Side-chain replacements in a nanobody modelled against a bacterial NifU family protein

The target was a bacterial NifU family protein.

Target sequence: MDTIEKIKTIINLIKPYIIADGGDLQFVDYLDGIVYIRMLGTCAGCPMRRITFNNTIKANIMDQVDEVKDVVLLTD

Starting nanobody, numbered sequentially along the chain: QVQLQESGGGLVQAGGSLRLSCAASGGDSHFDYMAWFRQAPGKAREFAAGINYDGSYIDYEDSVKGRFTISRDNAKNTMYLQMNSLKPEDTAVYYCAADWVEDYYYYGGYRLTVYWGKGTQVTVSS

Predicted complex (target, then binder):
């Protein structure tokens, strides 16, 4: 599987847990080892929810996709 | 050790139907979420459908909505995919995925553990 395929797979497997907490995720891009993801939903601007989502998303992508250098959460 | 076994693939004419099964066994096989992914020749593996433990959350990829129905029988640790109105573009290897999460002990994040089946071929001829 290529890198983007791996990233999208993980996003789809983690999304149900994020949706249960009132959020949603959108894959945006992968450039120069950096994954860009947009968080959507009721609490997209909530600092504590954003921290929880970022920790969950980043940890699972970087644990499972070795070539990923970082994951950036985009808001708005 | 957890094992996932897919079955029910095969060759079918366009407009036909197939029912895929994925049976989970071994280890802690109480999965919070189970899903079907598919990989067409020369293409990326893509999400098709997913279902949580009690069926309160079900998701479908847009191209299969209305044609595919996901379900699960927790007493048998088995997930099903009823595929109706099949099209040649549904031709793919269909993979079962199952996962469970642990709460992060900090701020309520989740750590995901995922298991995969070996896949079952579905071929839809025109």
């Amino acid at each position: 599987m290529d890198t983007i395929e791996k990233i999208k797979t993980i996003i789809n497997l983690i999304k149900p847990y994020i949706i249960a907490d009132g959020g949603d995720l959108q894959f945006v891009d992968y450039l120069d080892g950096i994954v860009y993801i947009r968080m959507l939903g009721t609490c997209a601007g909530c600092p504590m929810r954003r921290i929880t989502f970022n920790n969950t998303i980043k940890a699972n992508i970087m644990d499972q996709v070795d070539e990923v250098k970082d994951v950036v959460l985009l808001t708005d | 050790q957890v094992q996932l076994q897919e079955s029910g693939g095969g060759l079918v004419q366009a407009g036909g139907s197939l029912r895929l099964s994925c049976a989970a066994s071994g280890g802690d096989s109480h999965f919070d979420y189970m899903a079907w992914f598919r990989q067409a020749p020369g293409k990326a593996r893509e999400f098709a459908a997913g279902i949580n433990y009690d069926g309160s959350y079900i998701d479908y990829e847009d191209s299969v909505k209305g044609r595919f129905t996901i379900s699960r029988d927790n007493a048998k640790n088995t997930m099903y995919l009823q595929m109706n109105s099949l099209k040649p573009e549904d031709t793919a290897v269909y993979y079962c995925a199952a996962d469970w999460v642990e709460d992060y002990y900090y701020y309520g994040g989740y750590r995901l553990t995922v298991y995969w089946g070996k896949g079952t071929q579905v071929t839809v001829s025109s």

All structures and binding outcomes here were predictions, with no affinity measurements behind them.

The first candidate carried p.Arg111Met in CDR3, where arginine had only grazed target Asn60. It scored above the starting design and became the parent sequence. Met111 packed against target Asn60 and Asp63, suggesting that a flexible, uncharged side chain lay better along this helix.

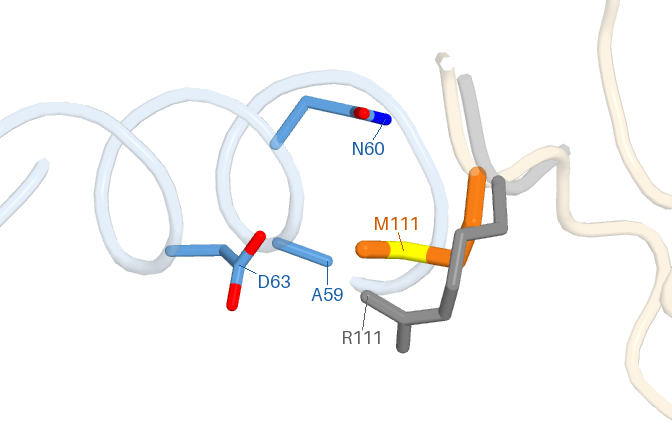
p.Arg111Met beside target Ala59, Asn60 and Asp63, with the old side chain gray, the new one orange and target residues blue. Only one of the repeated predictions is pictured each time, with dashes for its possible hydrogen bonds; the text counts only contacts that most of the models share.

In CDR1, p.Tyr33Gln removed a ring that rested on target Leu13, Pro16 and Tyr17. The candidate scored below the parent sequence. The nanobody docked differently, with Gln33 against target Pro47 and Arg50, so the ring had probably helped anchor the original pose.

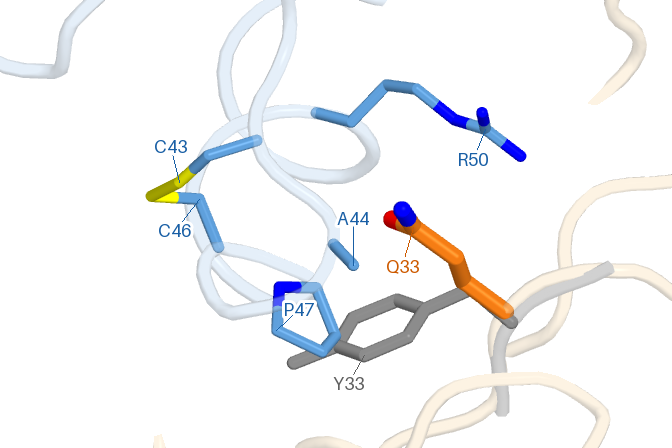
p.Tyr33Gln near target Pro47 and Arg50, with the old binder superimposed on the new pose.

The replacement p.Met111Ser shortened the side chain lying on target Asn60 and Asp63. It was expected to reduce affinity sharply. No reliable pose emerged, plausibly because serine was too short to cover that surface.

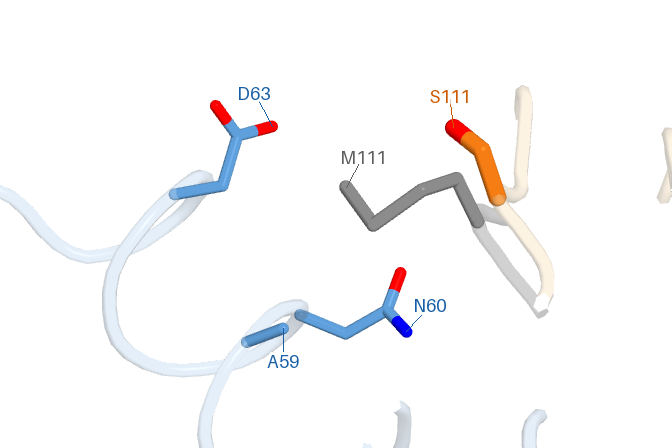
p.Met111Ser, overlaid on the earlier pose, with target Ala59, Asn60 and Asp63.

One candidate paired p.Tyr107Arg with p.Tyr110Phe in CDR3. Tyr107 had formed a backbone hydrogen bond with target Asn55; Tyr110 had packed on target Thr56 and made backbone hydrogen bonds with it and Asn60. The pair scored below the parent sequence. Arg107 only brushed target Ile51 and Asn55, while Phe110 added packing on Tyr17 but lost the Thr56 bond. The lost bonds may have mattered, although neither replacement was isolated.

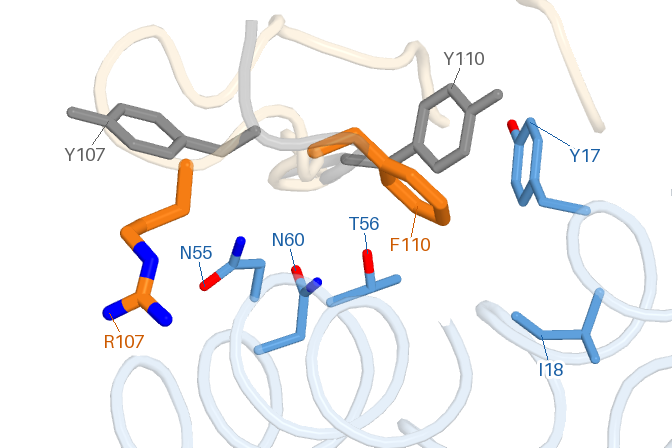
p.Tyr107Arg and p.Tyr110Phe with target Tyr17, Asn55, Thr56 and Asn60.

With p.Gly109His, a ring entered a CDR3 position that had scarcely met target Asn55 and Thr56. The candidate scored far below the parent sequence and could not be placed with confidence. The loop may have needed glycine's small size or backbone freedom.

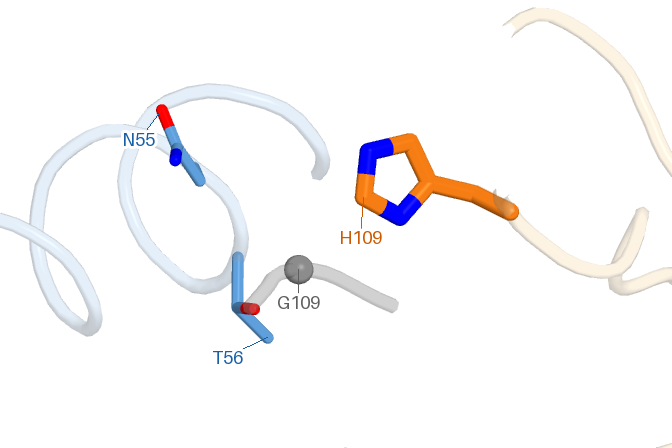
p.Gly109His, overlaid on the earlier pose, with target Asn55 and Thr56.

Next, p.Leu112Asn altered a CDR3 residue that packed on target Leu13 and Ile14 and formed a backbone hydrogen bond with Asn60. A large reduction in affinity was expected. The complex had no dependable pose; a polar amide probably suited this hydrophobic patch poorly.

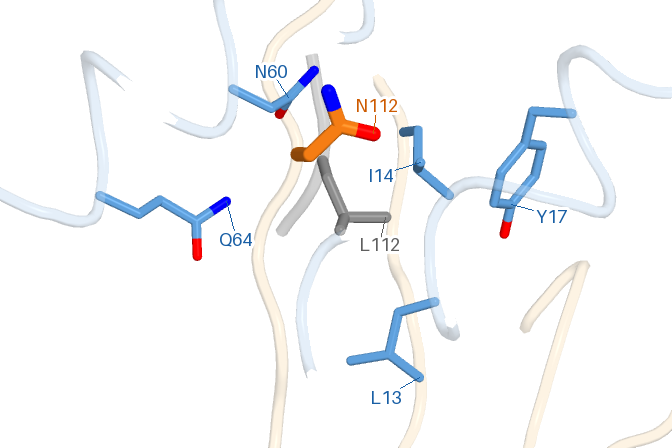
p.Leu112Asn, overlaid on the earlier pose, with target Leu13, Ile14 and Asn60.

Another candidate combined p.Trp100Lys and p.Tyr110Phe. In CDR3, Trp100 had lightly touched target Tyr17, and Tyr110 had engaged Thr56 and Asn60. The combination was expected to enhance affinity and became the parent sequence. Lys100 made no lasting contact, whereas Phe110 kept both backbone hydrogen bonds and also packed on target Tyr17. Other contacts shifted too, and neither replacement could be credited alone.

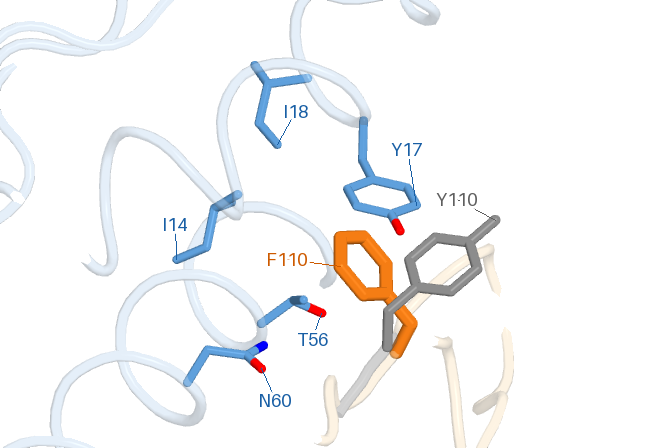
p.Tyr110Phe among target Ile14, Tyr17, Ile18, Thr56 and Asn60.

The CDR3 replacement p.Asp103Arg reversed the charge of a residue with no stable target contact. This candidate scored above the parent sequence and succeeded it. Arg103 merely skimmed target Tyr17, while binder Phe110 gained packing on Ile14 and lost its Thr56 bond. A positive charge may have been more compatible with nearby target Asp21.

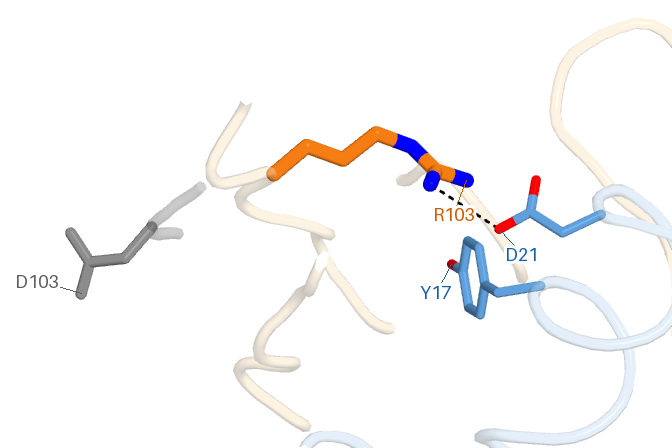
p.Asp103Arg near target Tyr17 and Asp21, with the old binder superimposed on the new pose.

The replacements p.Tyr57Met, p.Tyr107Arg and p.Val114Ile were made together. Tyr57 in CDR2 had rested on target Pro16 and Ile19, Tyr107 had formed a backbone hydrogen bond with Thr52, and Val114 in CDR3 had packed on Leu13. The candidate scored above the parent sequence, and all three were carried forward. Met57 kept the same partners, Arg107 made a backbone hydrogen bond with target Asn55, and the larger Ile114 also reached Gln64. Binder Phe110 gained a backbone-to-backbone bond with target Asn55. Better loop seating was a plausible cause, but individual contributions were unresolved.

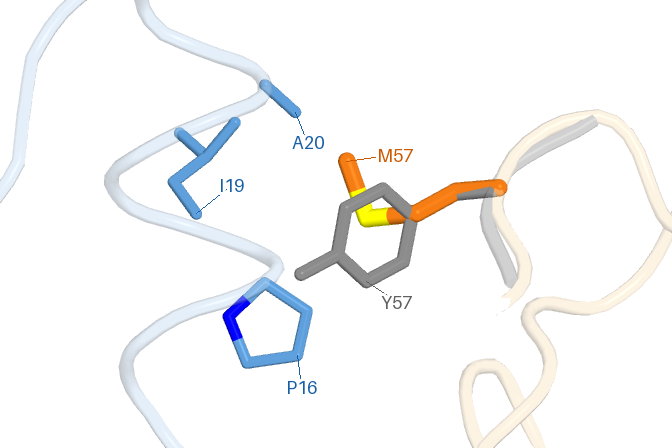
p.Tyr57Met beside target Pro16, Ile19 and Ala20.

The reversion p.Met111Arg removed a methionine now spanning target Ala59, Asn60 and Asp63. It was expected to reduce affinity. Arg111 formed a salt bridge with target Asp63 but no longer packed on the other two, and binder Phe110 lost its Asn55 bond. The charge pair apparently did not repay these losses.

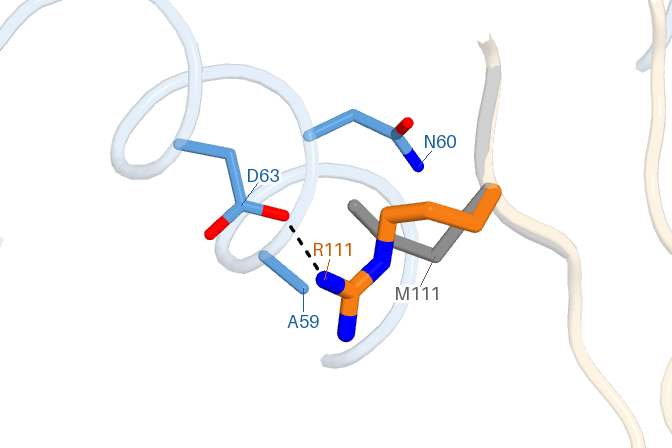
p.Met111Arg with target Ala59, Asn60 and Asp63.

In p.Leu112His, the affected leucine had packed on target Leu13, Ile14 and Tyr17. The candidate scored far below the parent sequence. The pose changed, placing His112 against target Arg50, Leu73 and Thr75, which suggested that a polar ring fitted the original site badly.

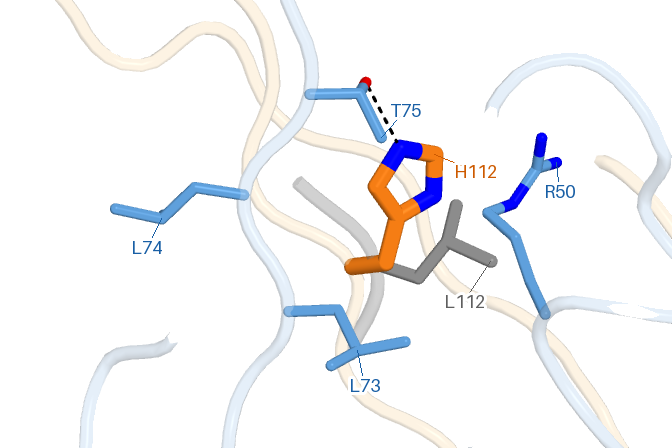
p.Leu112His near target Arg50, Leu73 and Thr75, with the old binder superimposed on the new pose.

The replacement p.Asp99Asn neutralized a CDR3 residue that packed against and hydrogen-bonded to target Tyr17. Affinity was expected to fall substantially. Asn99 kept those contacts and added a bond to the target Leu13 backbone, so local contacts did not explain the result. Elsewhere, binder Arg107 lost its Asn55 bond and Arg103 lost a salt bridge that the parent sequence made with target Asp21, hinting that the carboxylate helped organize the loop.

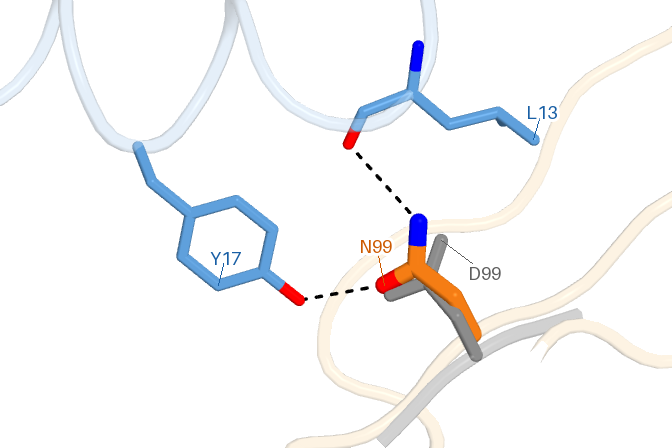
p.Asp99Asn with target Leu13 and Tyr17.

A further candidate combined p.Met57Tyr, p.Met111Arg and p.Ile114Val, at positions touching target Pro16 and Ile19, Ala59, Asn60 and Asp63, and Leu13 and Gln64, respectively. It scored far below the parent sequence. Tyr57 kept its partners, but Arg111 made only slight contact and Val114 no longer reached target Gln64. The drop exceeded that for p.Met111Arg alone, suggesting that one or both of the other reversions contributed.

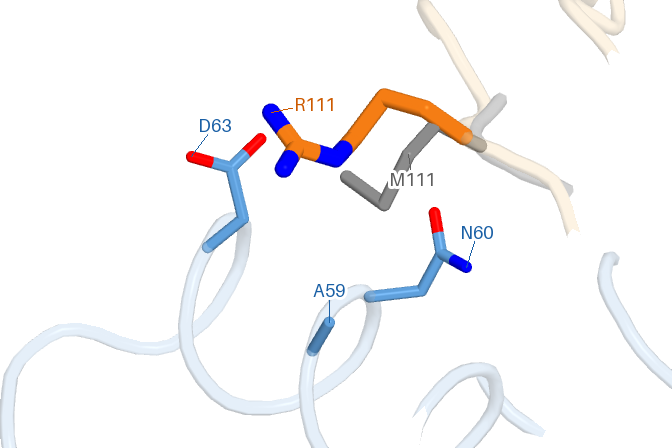
p.Met111Arg beside target Ala59, Asn60 and Asp63.

With p.Met111Val, a branched side chain replaced the one covering target Ala59, Asn60 and Asp63. This was expected to reduce affinity greatly. Val111 hardly reached those residues, and binder Phe110 lost its packing on target Ile14 and Ile18. Hydrophobicity without length seemed insufficient.

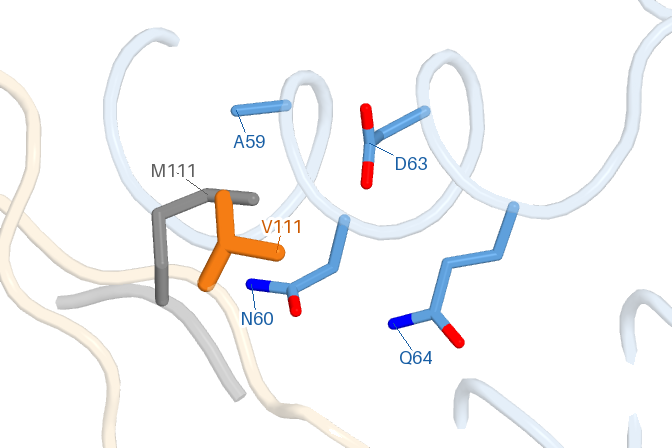
p.Met111Val with target Ala59, Asn60, Asp63 and Gln64.

Together, p.Phe110Ile and p.Leu112Arg changed a ring packed on target Ile14, Tyr17, Ile18 and Thr56 and a leucine packed on Leu13, Ile14 and Tyr17. The candidate scored far below the parent sequence and yielded no credible pose. Either losing the ring or introducing charge into this hydrophobic patch could have been responsible.

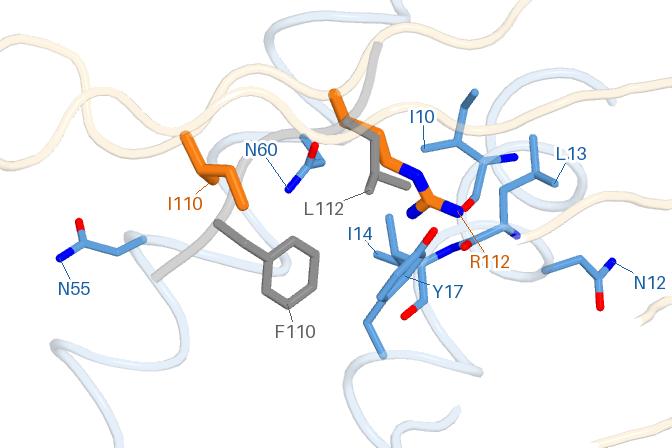
p.Phe110Ile and p.Leu112Arg, overlaid on the earlier pose, with target Leu13, Ile14, Tyr17 and Asn60.

The pair p.Met57Asp and p.Phe110Tyr altered the methionine on target Pro16 and Ile19 and the ring beside Ile14, Tyr17 and Ile18. A marked reduction in affinity was expected, and the pose was uncertain. Because earlier designs had docked with Tyr110, the charge introduced against nonpolar residues by Asp57 was the likelier cause, though it was not tested alone.

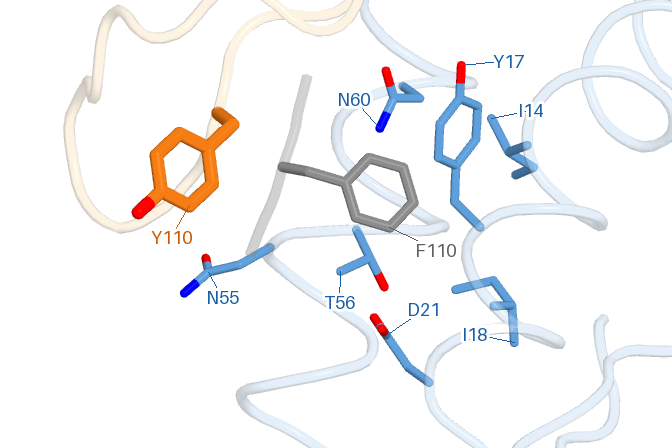
p.Phe110Tyr, overlaid on the earlier pose, with target Ile14, Tyr17, Ile18 and Asp21.

Another candidate carried p.Tyr33Phe, p.Asp99Ser and p.Gly109Ser. Tyr33 had packed on target Leu13, Pro16 and Tyr17, Asp99 had bonded to and packed on Tyr17, and Gly109 had grazed Asn55 and Thr56. It scored far below the parent sequence. Phe33 retained only target Pro16, Ser99 kept the Tyr17 bond without the packing, and Ser109 hydrogen-bonded to Thr56. Thinner packing around target Tyr17 may have contributed, but the effects could not be separated.

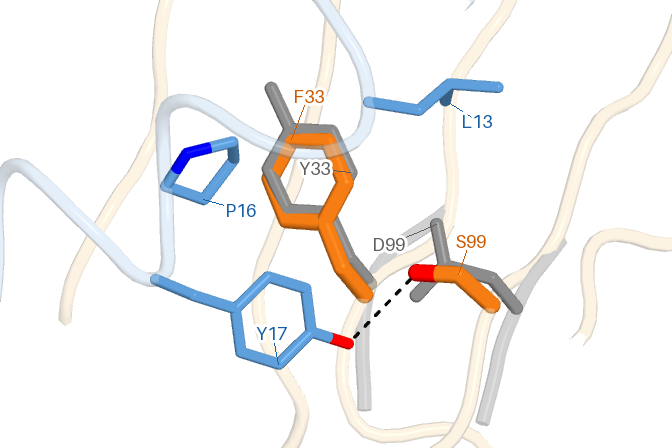
p.Tyr33Phe and p.Asp99Ser with target Leu13, Pro16 and Tyr17.

The replacements p.Leu112Phe and p.Ile114Val changed residues that both rested on target Leu13, with Leu112 also contacting Ile14 and Tyr17, and Ile114 contacting Gln64. They were expected to reduce affinity severely, and no trustworthy pose resulted. Val114 had been tolerated earlier, so crowding by Phe112 seemed the more probable explanation.

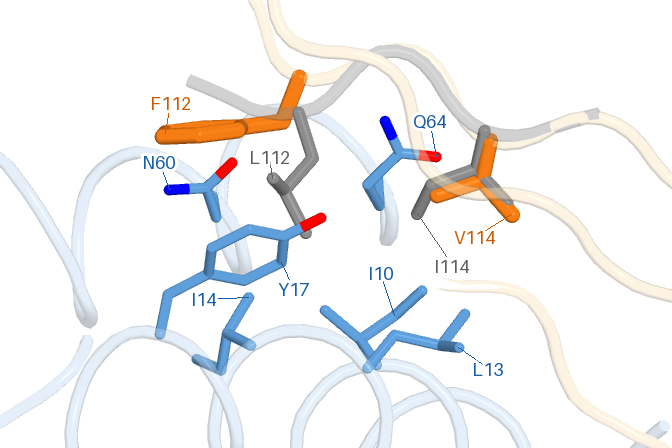
p.Leu112Phe and p.Ile114Val, overlaid on the earlier pose, with target Leu13, Ile14, Tyr17 and Gln64.

The best design carried p.Tyr57Met, p.Trp100Lys, p.Asp103Arg, p.Tyr107Arg, p.Tyr110Phe, p.Arg111Met and p.Val114Ile. It scored far above the starting design, with a confidently predicted interface.

Final sequence: QVQLQESGGGLVQAGGSLRLSCAASGGDSHFDYMAWFRQAPGKAREFAAGINYDGSMIDYEDSVKGRFTISRDNAKNTMYLQMNSLKPEDTAVYYCAADKVERYYYRGGFMLTIYWGKGTQVTVSS

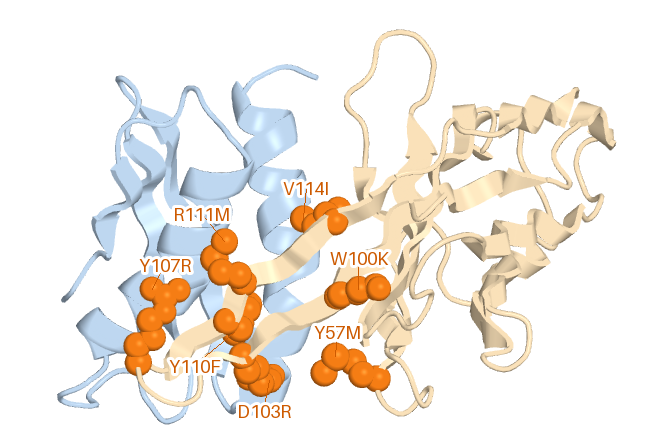
The final complex, with the target pale blue, the binder pale orange and side chains differing from the start as orange spheres.

Overall, the predictions favored close nonpolar packing on target Leu13, Ile14, Pro16, Tyr17 and Ile18, supplied by binder Tyr33, Leu112 and an aromatic residue at 110, with CDR3 backbone hydrogen bonds to target Asn55 and Asn60. They also favored a long, uncharged methionine at binder position 111, aspartate at 99 beside target Tyr17, glycine at 109 and arginine at 103 near target Asp21. Binder Met57, Lys100, Arg107, Phe110 and Ile114 were supported only in combinations. The changes to avoid, on these predictions, were polar or bulkier residues at binder position 112, short or charged ones at 111, loss of the ring at 33 or the charge at 99, a large side chain at 109 and, less certainly, an acid at 57.